# Fitting a nanobody to a Deinococcus peptidase-domain protein

How do you grip a surface where greasy side chains sit right beside long, flexible, positively charged ones? Nonpolar groups need close-fitting cover, while arginine and lysine need polar partners to repay the water they give up. That was the problem posed by this site on a Peptidase S24/S26A/S26B/S26C domain-containing protein from Deinococcus, and the binder was a nanobody (VHH). All structures and outcomes here are a model's predictions, and real binding could differ.

Target sequence: MRINPIVEKLKSGQEVTFKPRGNSMVPLIYSGQEVTLEPLTDQHVLKEKMIVYVQVAGNVYLHLISAIEGTRYQISNNRGRANGWVGRDRIYGVLKT

Starting nanobody: QVQLQESGGGLVQAGGSLRLSCAASGSVLSSDYMGWYRQAPGKQREFVAISSDAFDLYAGSVKGRFTISRDNAKNTVYLQMNSLEPEDTAVYYCNVETVTSDYWGQGTQVTVSA

The predicted pose of the binder on its target:
Amino acid sequence: MRINPIVEKLKSGQEVTFKPRGNSMVPLIYSGQEVTLEPLTDQHVLKEKMIVYVQVAGNVYLHLISAIEGTRYQISNNRGRANGWVGRDRIYGVLKT
Amino acid sequence: QVQLQESGGGLVQAGGSLRLSCAASGSVLSSDYMGWYRQAPGKQREFVAISSDAFDLYAGSVKGRFTISRDNAKNTVYLQMNSLEPEDTAVYYCNVETVTSDYWGQGTQVTVSA
């Protein structure tokens, strides 16, 4: 069974460094750029424009929080396409800057 | 069913380079994981690198020295190994992980002499 190793590291409380692929986050993230994620903790206050590692409807993305309504977060790429709305339990990590 | 054929192993001096190839026959999607693991004598098999359409991920011990790449048209994954060290000596295994199944190659020996 295929298990996303980045999600597994984040769920275990570990930082993870990897190279995402795709152009949907340009110019914030370029394809093949090395990025580091820190695991989401209770100390994180999620805000619009944060870049998060998140599962939306069965797919995992490194995308933006584009809107917040209560405990729900809208996830979008940097080309104006929304992926959907999720709860905090689907956000695994935050891009480390 | 997926069958994997590895090539490119061999003997090389420390500081040298090798390029491993692994051709997959059968149905492999771009979203499936293709990657490399290795096993030295007396040790457990360890993760080296993995690639999918969404990311590449490396073990910390090879980061900056090894590069995984993938040619989806050929169903082939590569591992370019630079700055090889004696500690890289191992049998290198190709791996394909699909949603349902996990496939392994037979392995190719890489030996790095001091």
């Amino acid at each position: 069974m295929r298990i996303n190793p980045i999600v597994e590291k984040l769920k275990s409380g570990q930082e993870v460094t990897f190279k995402p692929r795709g152009n949907s986050m340009v110019p914030l993230i370029y394809s093949g750029q090395e990025v580091t994620l820190e695991p989401l903790t209770d100390q994180h206050v999620l805000k619009e424009k944060m870049i998060v590692y998140v599962q939306v409807a069965g797919n995992v993305y490194l995308h933006l929080i584009s809107a917040i309504e209560g405990t729900r977060y809208q996830i979008s790429n940097n080309r104006g396409r929304a992926n959907g709305w999720v709860g905090r339990d689907r956000i695994y990590g935050v891009l480390k800057t | 069913q997926v069958q994997l054929q590895e090539s490119g192993g061999g003997l090389v001096q420390a500081g040298g380079s090798l390029r491993l190839s692994c051709a997959a026959s059968g149905s492999v999607l771009s979203s499936d994981y293709m990657g490399w693991y290795r096993q030295a004598p007396g040790k457990q098999r360890e993760f080296v690198a993995i690639s999918s359409d969404a990311f590449d991920l490396y073990a910390g011990s090879v980061k900056g020295r090894f590069t995984i790449s993938r040619d989806n048209a050929k169903n082939t994954v590569y591992l370019q190994m630079n700055s090889l060290e004696p500690e890289d000596t191992a049998v290198y295994y190709c791996n394909v992980e699909t949603v349902t199944s996990d496939y392994w190659g037979q392995g190719t020996q890489v030996t790095v002499s001091a």

Numbering runs sequentially along each chain, not by an antibody scheme. Every mutation was in the nanobody, and each candidate was compared with the parent, meaning the best design up to that point.

At the start, F55 and L57 in the binder's CDR2 lay against target P5 and I6, in a helix, and F18, in a strand. Binder D56 paired backbones with target K19 and formed a salt bridge with target R21. CDR1 and CDR3 met the target's N-terminal loop around R2.

## Candidate 1

With A54->N in CDR2 and E97->N in CDR3, predicted affinity fell. N54 kept alanine's backbone-to-backbone hydrogen bond with target R21, so the larger side chain added no evident contact. N97 rested against target R2, which the glutamate had only grazed. Removing a negative charge near that arginine may have cost something, but the contacts alone did not explain the drop.

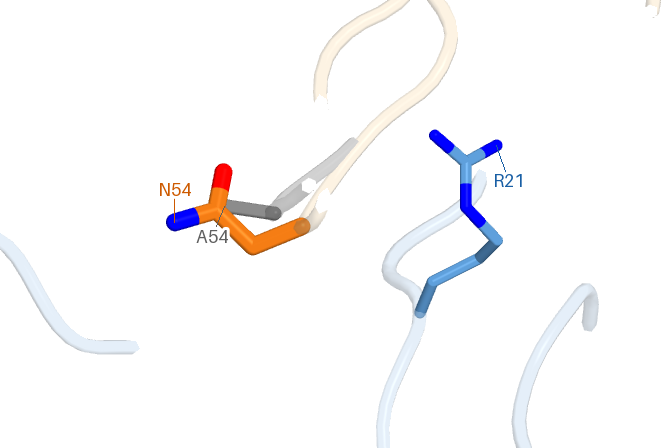
A54->N beside target R21, with the old side chain gray, the new one orange and the target's residues blue. These views use one predicted model apiece and draw its polar contacts as dashes; the text counts only contacts that most of the models share.

## Candidate 2

S52->D and D53->W in CDR2, together with E97->D in CDR3, brought a large predicted loss. The model could no longer place the nanobody reliably. In the parent, the backbone of S52 had hydrogen-bonded to target R21, while D53 brushed R21 and E97 brushed target R2. A relocated charge and a bulky indole might have disturbed the CDR2 turn, though no single mutation could be blamed.

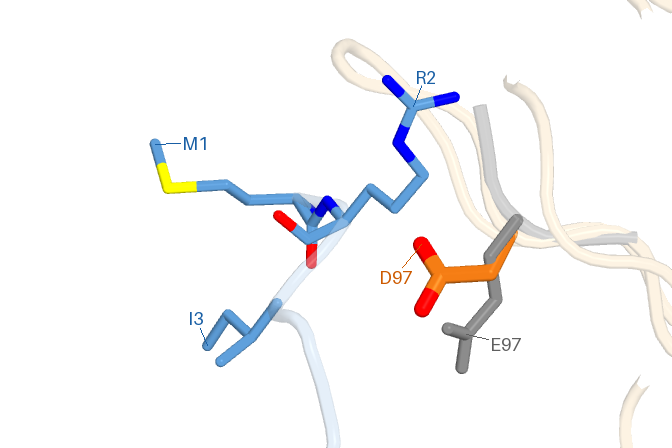
E97->D near target M1, R2 and I3, with the candidate overlaid on the parent's pose.

## Candidate 3

The pair S31->R in CDR1 and Y58->E in CDR2 was predicted to bind better. Where tyrosine had leaned on target K19, E58 formed a salt bridge with it. R31 gave up serine's backbone hydrogen bond to target R2 and hardly met that residue. Elsewhere, the backbone of binder D53 bonded to target R21, and framework K63 formed a salt bridge with target E34.

Better charge pairing seemed the likeliest explanation, although the mutations were not tested apart. Both passed into the new parent.

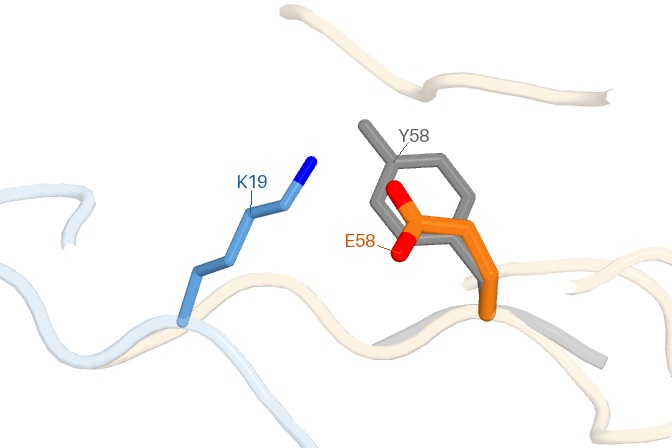
Y58->E next to target K19.

## Candidate 4

Combining Y33->W in CDR1 with D53->Q in CDR2 made predicted affinity fall sharply. W33 kept tyrosine's contacts with target R2, N4 and P5 and also reached I3. Q53 preserved the backbone hydrogen bond to target R21, but the one from binder F55 disappeared. The wider reach of tryptophan may not have offset a less charged, less well-arranged cradle for R21.

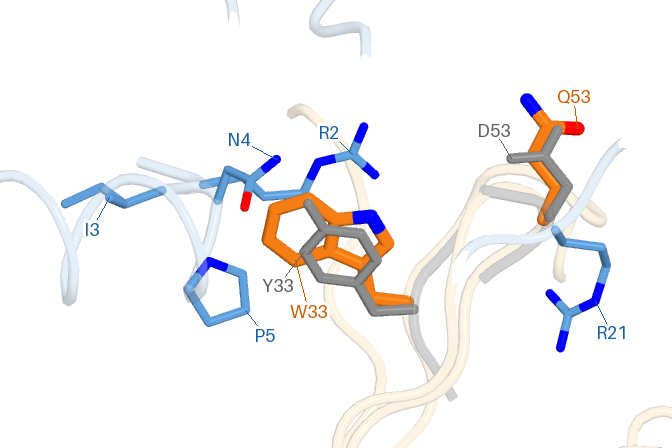
Y33->W and D53->Q with target R2, I3, N4, P5 and R21.

## Candidate 5

S52->G, D56->Y and L57->S, all in CDR2, ranked far lower. No dependable binding mode emerged. Tyrosine could not replace the salt bridge from D56 to target R21, and serine offered little to target P5 and F18, which leucine had covered. Glycine may also have loosened the backbone that S52 had presented to R21.

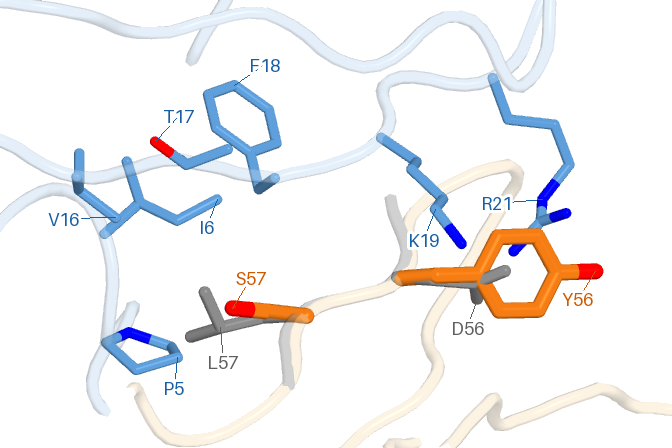
L57->S and D56->Y overlaid on the parent's pose, with target P5, I6, V16, T17, F18, K19 and R21.

## Candidate 6

S52->N in CDR2 and E97->D in CDR3 gave a predicted gain. N52 retained the backbone hydrogen bond to target R21. D97 lay against target R2, as glutamate had in this parent, and added a hydrogen bond to its backbone. Binder I50 also came into contact with R2.

The shorter acid may have put its carboxylate at a better distance, though N52 could have contributed. Since E97->D had also appeared in candidate 2, that loss more probably came from its CDR2 mutations. N52 and D97 were carried forward.

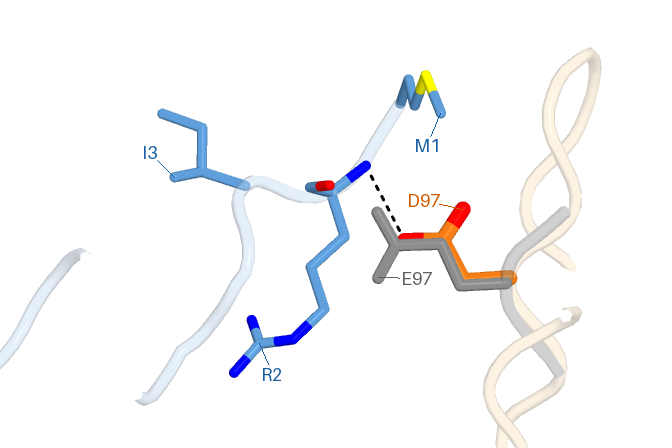
E97->D alongside target M1, R2 and I3.

## Candidate 7

The CDR2 mutations F55->D, D56->W and L57->S were predicted to be severely damaging. The complex had no convincing arrangement. F55 had covered target P5, I6 and F18, with L57 helping over P5 and F18, and D56 had paired with the charge of target R21. These mutations inverted the pattern, offering polar groups to the greasy patch and a ring to the arginine, which plausibly explained the loss.

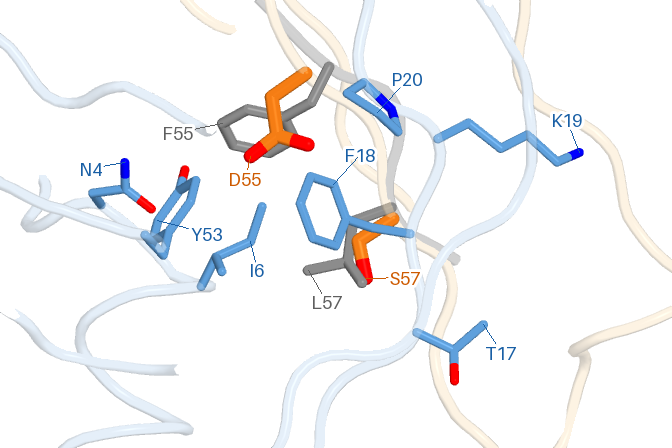
F55->D and L57->S superposed on the parent's pose, with target N4, I6, T17, F18, K19, P20 and Y53.

## Candidate 8

Predicted affinity dropped steeply with F55->I in CDR2 and D97->G in CDR3. The model gave no trustworthy placement. Isoleucine was still hydrophobic, but its smaller, branched side chain may not have filled the space over target P5, I6 and F18 as the flat ring had. Glycine also removed the side chain that had bonded to target R2, so either mutation could have been responsible.

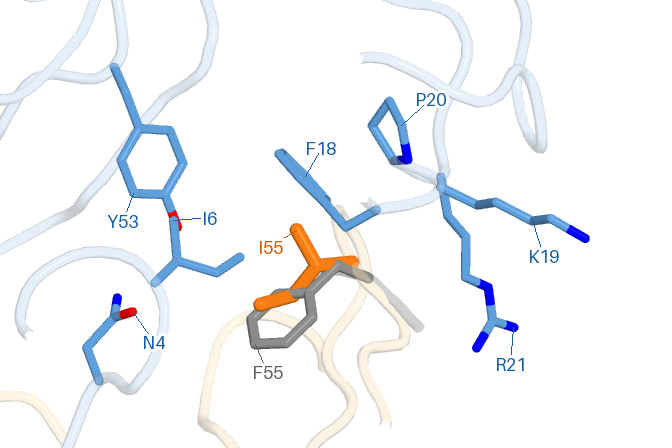
F55->I among target N4, I6, F18, K19, P20, R21 and Y53.

## Candidate 9

Y33->Q in CDR1, with F55->Q and E58->Y in CDR2, ranked well below the parent. The binding mode became uncertain. Glutamines replaced the rings that had covered target R2 and P5 (Y33) and target P5, I6 and F18 (F55), and the salt bridge to target K19 lost its acid. The starting design had docked with Y58, so the missing rings were the stronger suspects.

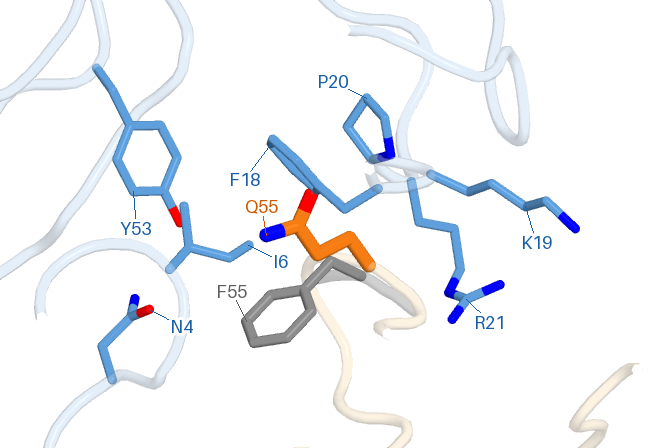
F55->Q laid over the parent's pose, with target N4, I6, F18, K19, P20, R21 and Y53.

## Candidate 10

S51->A and L57->I in CDR2 produced a large predicted loss. Conservative as they looked, they left the model unsure where the nanobody belonged. S51 had only skimmed target R21, while L57 had sat on target P5 and F18. Isoleucine's branching close to the backbone may have fitted poorly, or the serine hydroxyl may have supported the loop, but the contacts did not settle it.

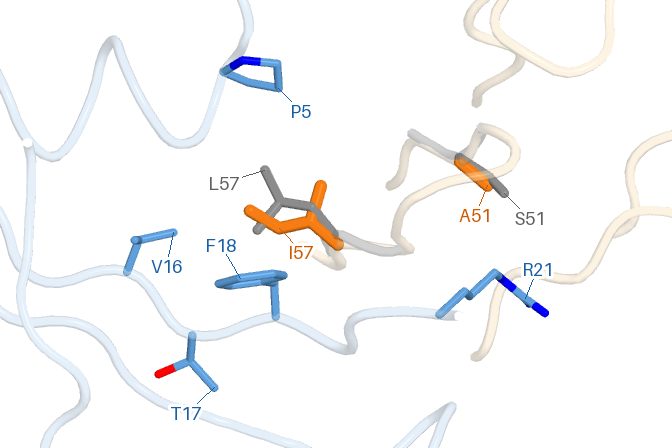
L57->I and S51->A with target P5, V16, T17, F18 and R21.

## Candidate 11

With L57->Y in CDR2, plus V99->E and D102->N in CDR3, predicted affinity rose. Y57 kept leucine's contacts with target P5 and F18 and extended to I6 and V16, while binder I50 settled against P5. E99 lost valine's contact with target M1, and position 102 had no lasting target contact before or after.

Fuller coverage of the nonpolar patch was the most natural reading, although the CDR3 mutations could have acted indirectly. All three entered the new parent.

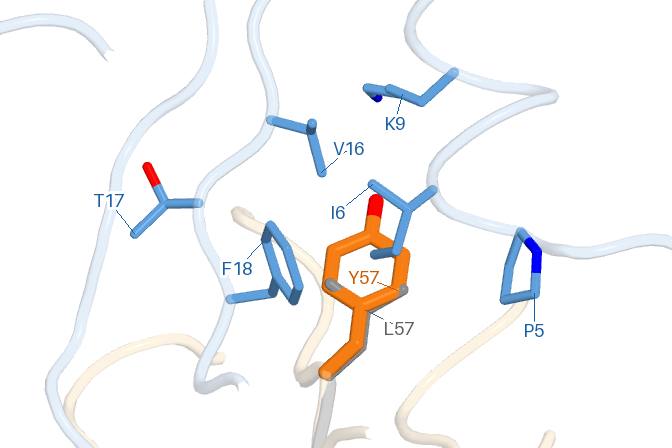
L57->Y against target P5, I6, K9, V16, T17 and F18.

## Candidate 12

F55->W and E58->T in CDR2 were predicted to bind much worse. W55 still covered target P5, I6 and F18, but lost the backbone hydrogen bond to target R21. T58 gave up the salt bridge to target K19 and found no stable replacement. Binder Y33 picked up target N4, while binder I50 and K63 left target P5 and T17, respectively. The larger ring may have nudged the loop just as an electrostatic anchor was removed.

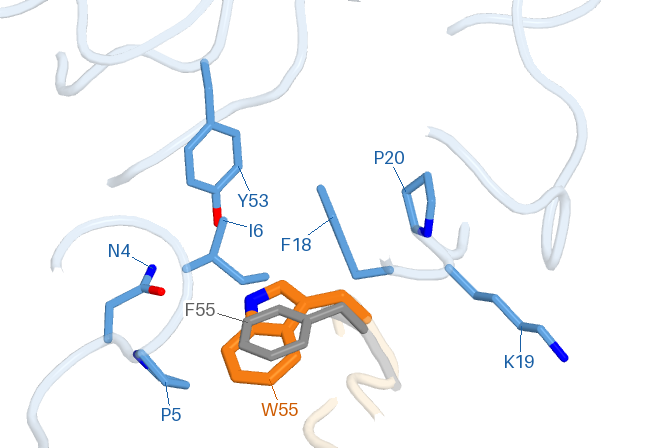
F55->W with target N4, P5, I6, F18, K19, P20 and Y53.

## Candidate 13

Y33->D in CDR1 and N52->Q in CDR2 led to a heavy predicted loss. No well-defined complex remained. Aspartate might seem a good partner for target R2, but it could not reproduce tyrosine's broad contact with R2 and P5. The longer glutamine may also have unsettled the turn where the backbone of N52 had bonded to target R21.

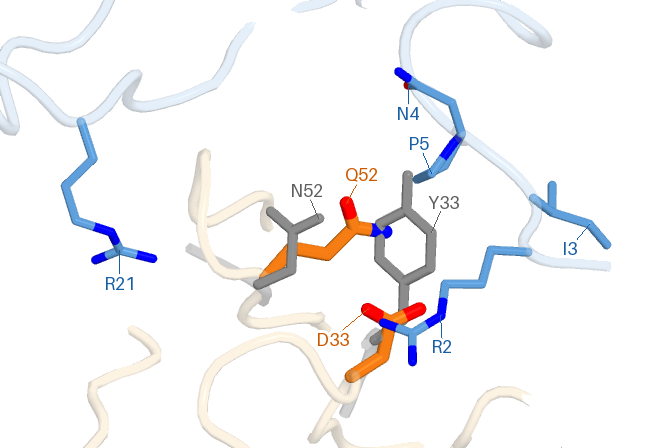
Y33->D and N52->Q near target R2, I3, N4, P5 and R21.

## Candidate 14

D32->Y in CDR1, joined by N52->Q and D56->Q in CDR2, ranked far lower. The nanobody's placement was unreliable. D32 no longer had a persistent target contact in this parent, whereas N52 and D56 both engaged target R21. Glutamine at 56 could in principle keep the backbone pairing with target K19, but not the salt bridge. That was a plausible cause, though N52->Q had also featured in the previous loss.

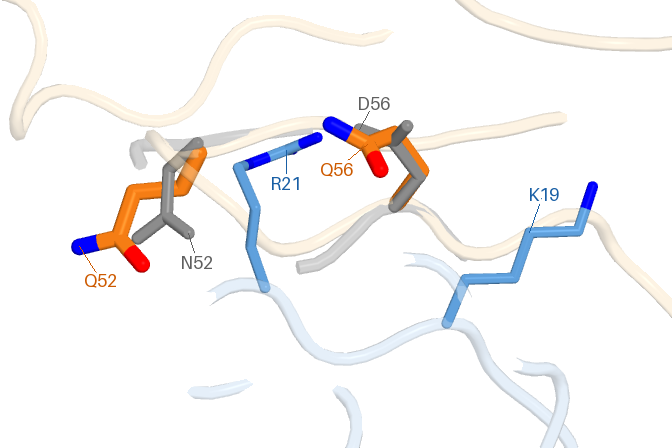
D56->Q and N52->Q placed on the parent's pose, beside target K19 and R21.

## Candidate 15

For Y57->L in CDR2 with E99->D in CDR3, predicted affinity fell. Leucine held on to target P5, I6 and F18 but did not reach V16, and binder I50 lost target P5. Neither acid at 99 had a consistent target contact. This strengthened the case for tyrosine as the source of the gain in candidate 11, without fully isolating it.

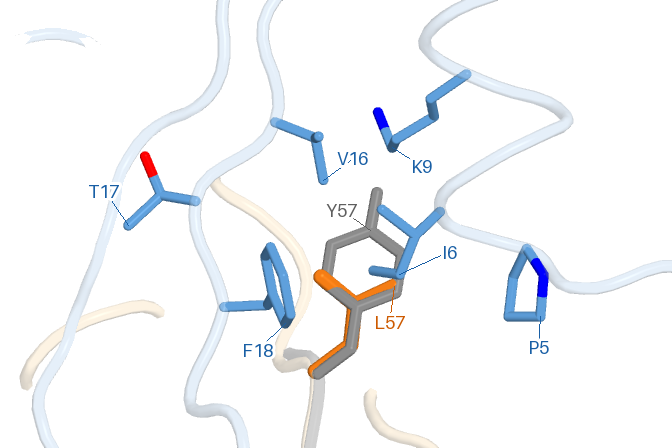
Y57->L with target P5, I6, K9, V16, T17 and F18.

## Candidate 16

D53->E and Y57->W in CDR2 were predicted to be strongly damaging. E53 kept the backbone hydrogen bond to target R21, and W57 added target K9 to tyrosine's contacts with P5, I6, V16 and F18. However, the nanobody shifted on the target, and binder K63 left target T17. The indole may have been too large for the original seating, though the longer acid could also have played a part.

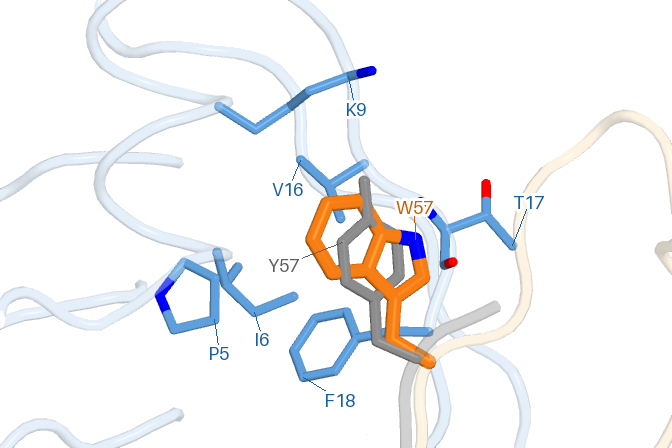
Y57->W with target P5, I6, K9, V16, T17 and F18.

## What this target wants from a binder

Candidate 11 was the best design overall, carrying S31->R, S52->N, L57->Y, Y58->E, E97->D, V99->E and D102->N. It ranked far higher than the starting nanobody, and its interface was predicted with confidence.

Final nanobody: QVQLQESGGGLVQAGGSLRLSCAASGSVLSRDYMGWYRQAPGKQREFVAISNDAFDYEAGSVKGRFTISRDNAKNTVYLQMNSLEPEDTAVYYCNVDTETSNYWGQGTQVTVSA

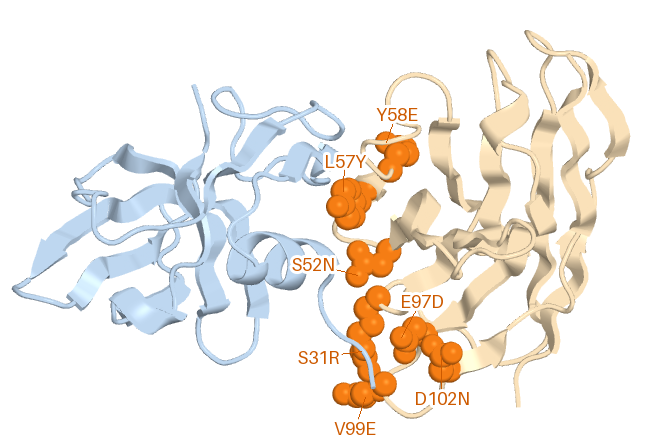
The whole final complex, with the target pale blue, the binder pale orange and side chains that differ from the start as orange spheres.

The predictions favored aromatic rings of the right size over the target's nonpolar patch. Binder F55 covered target P5, I6 and F18, and Y57 extended that cover to V16. Binder Y33 spanned target R2 and P5, with I50 also on P5.

Around that patch, they favored acids facing the target's basic residues: D56 with R21, E58 with K19, and the short D97 against R2. Framework K63 supplied the opposite pairing with target E34. Much of the hold on target R21 came from the binder's backbone at positions 52 to 55, so the shape of that turn probably mattered as much as its side chains. Serine or asparagine at 52 and aspartate at 53 suited it.

The predictions disfavored candidates that replaced the rings at 33 or 55 with smaller or polar groups, put serine or isoleucine at 57, or removed the acid at 56, 58 or 97. Tryptophan at 33, 55 or 57 also appeared only in candidates that ranked far lower, even when it touched more of the target. Because mutations always came in groups, these were patterns across candidates and not proven effects of single residues.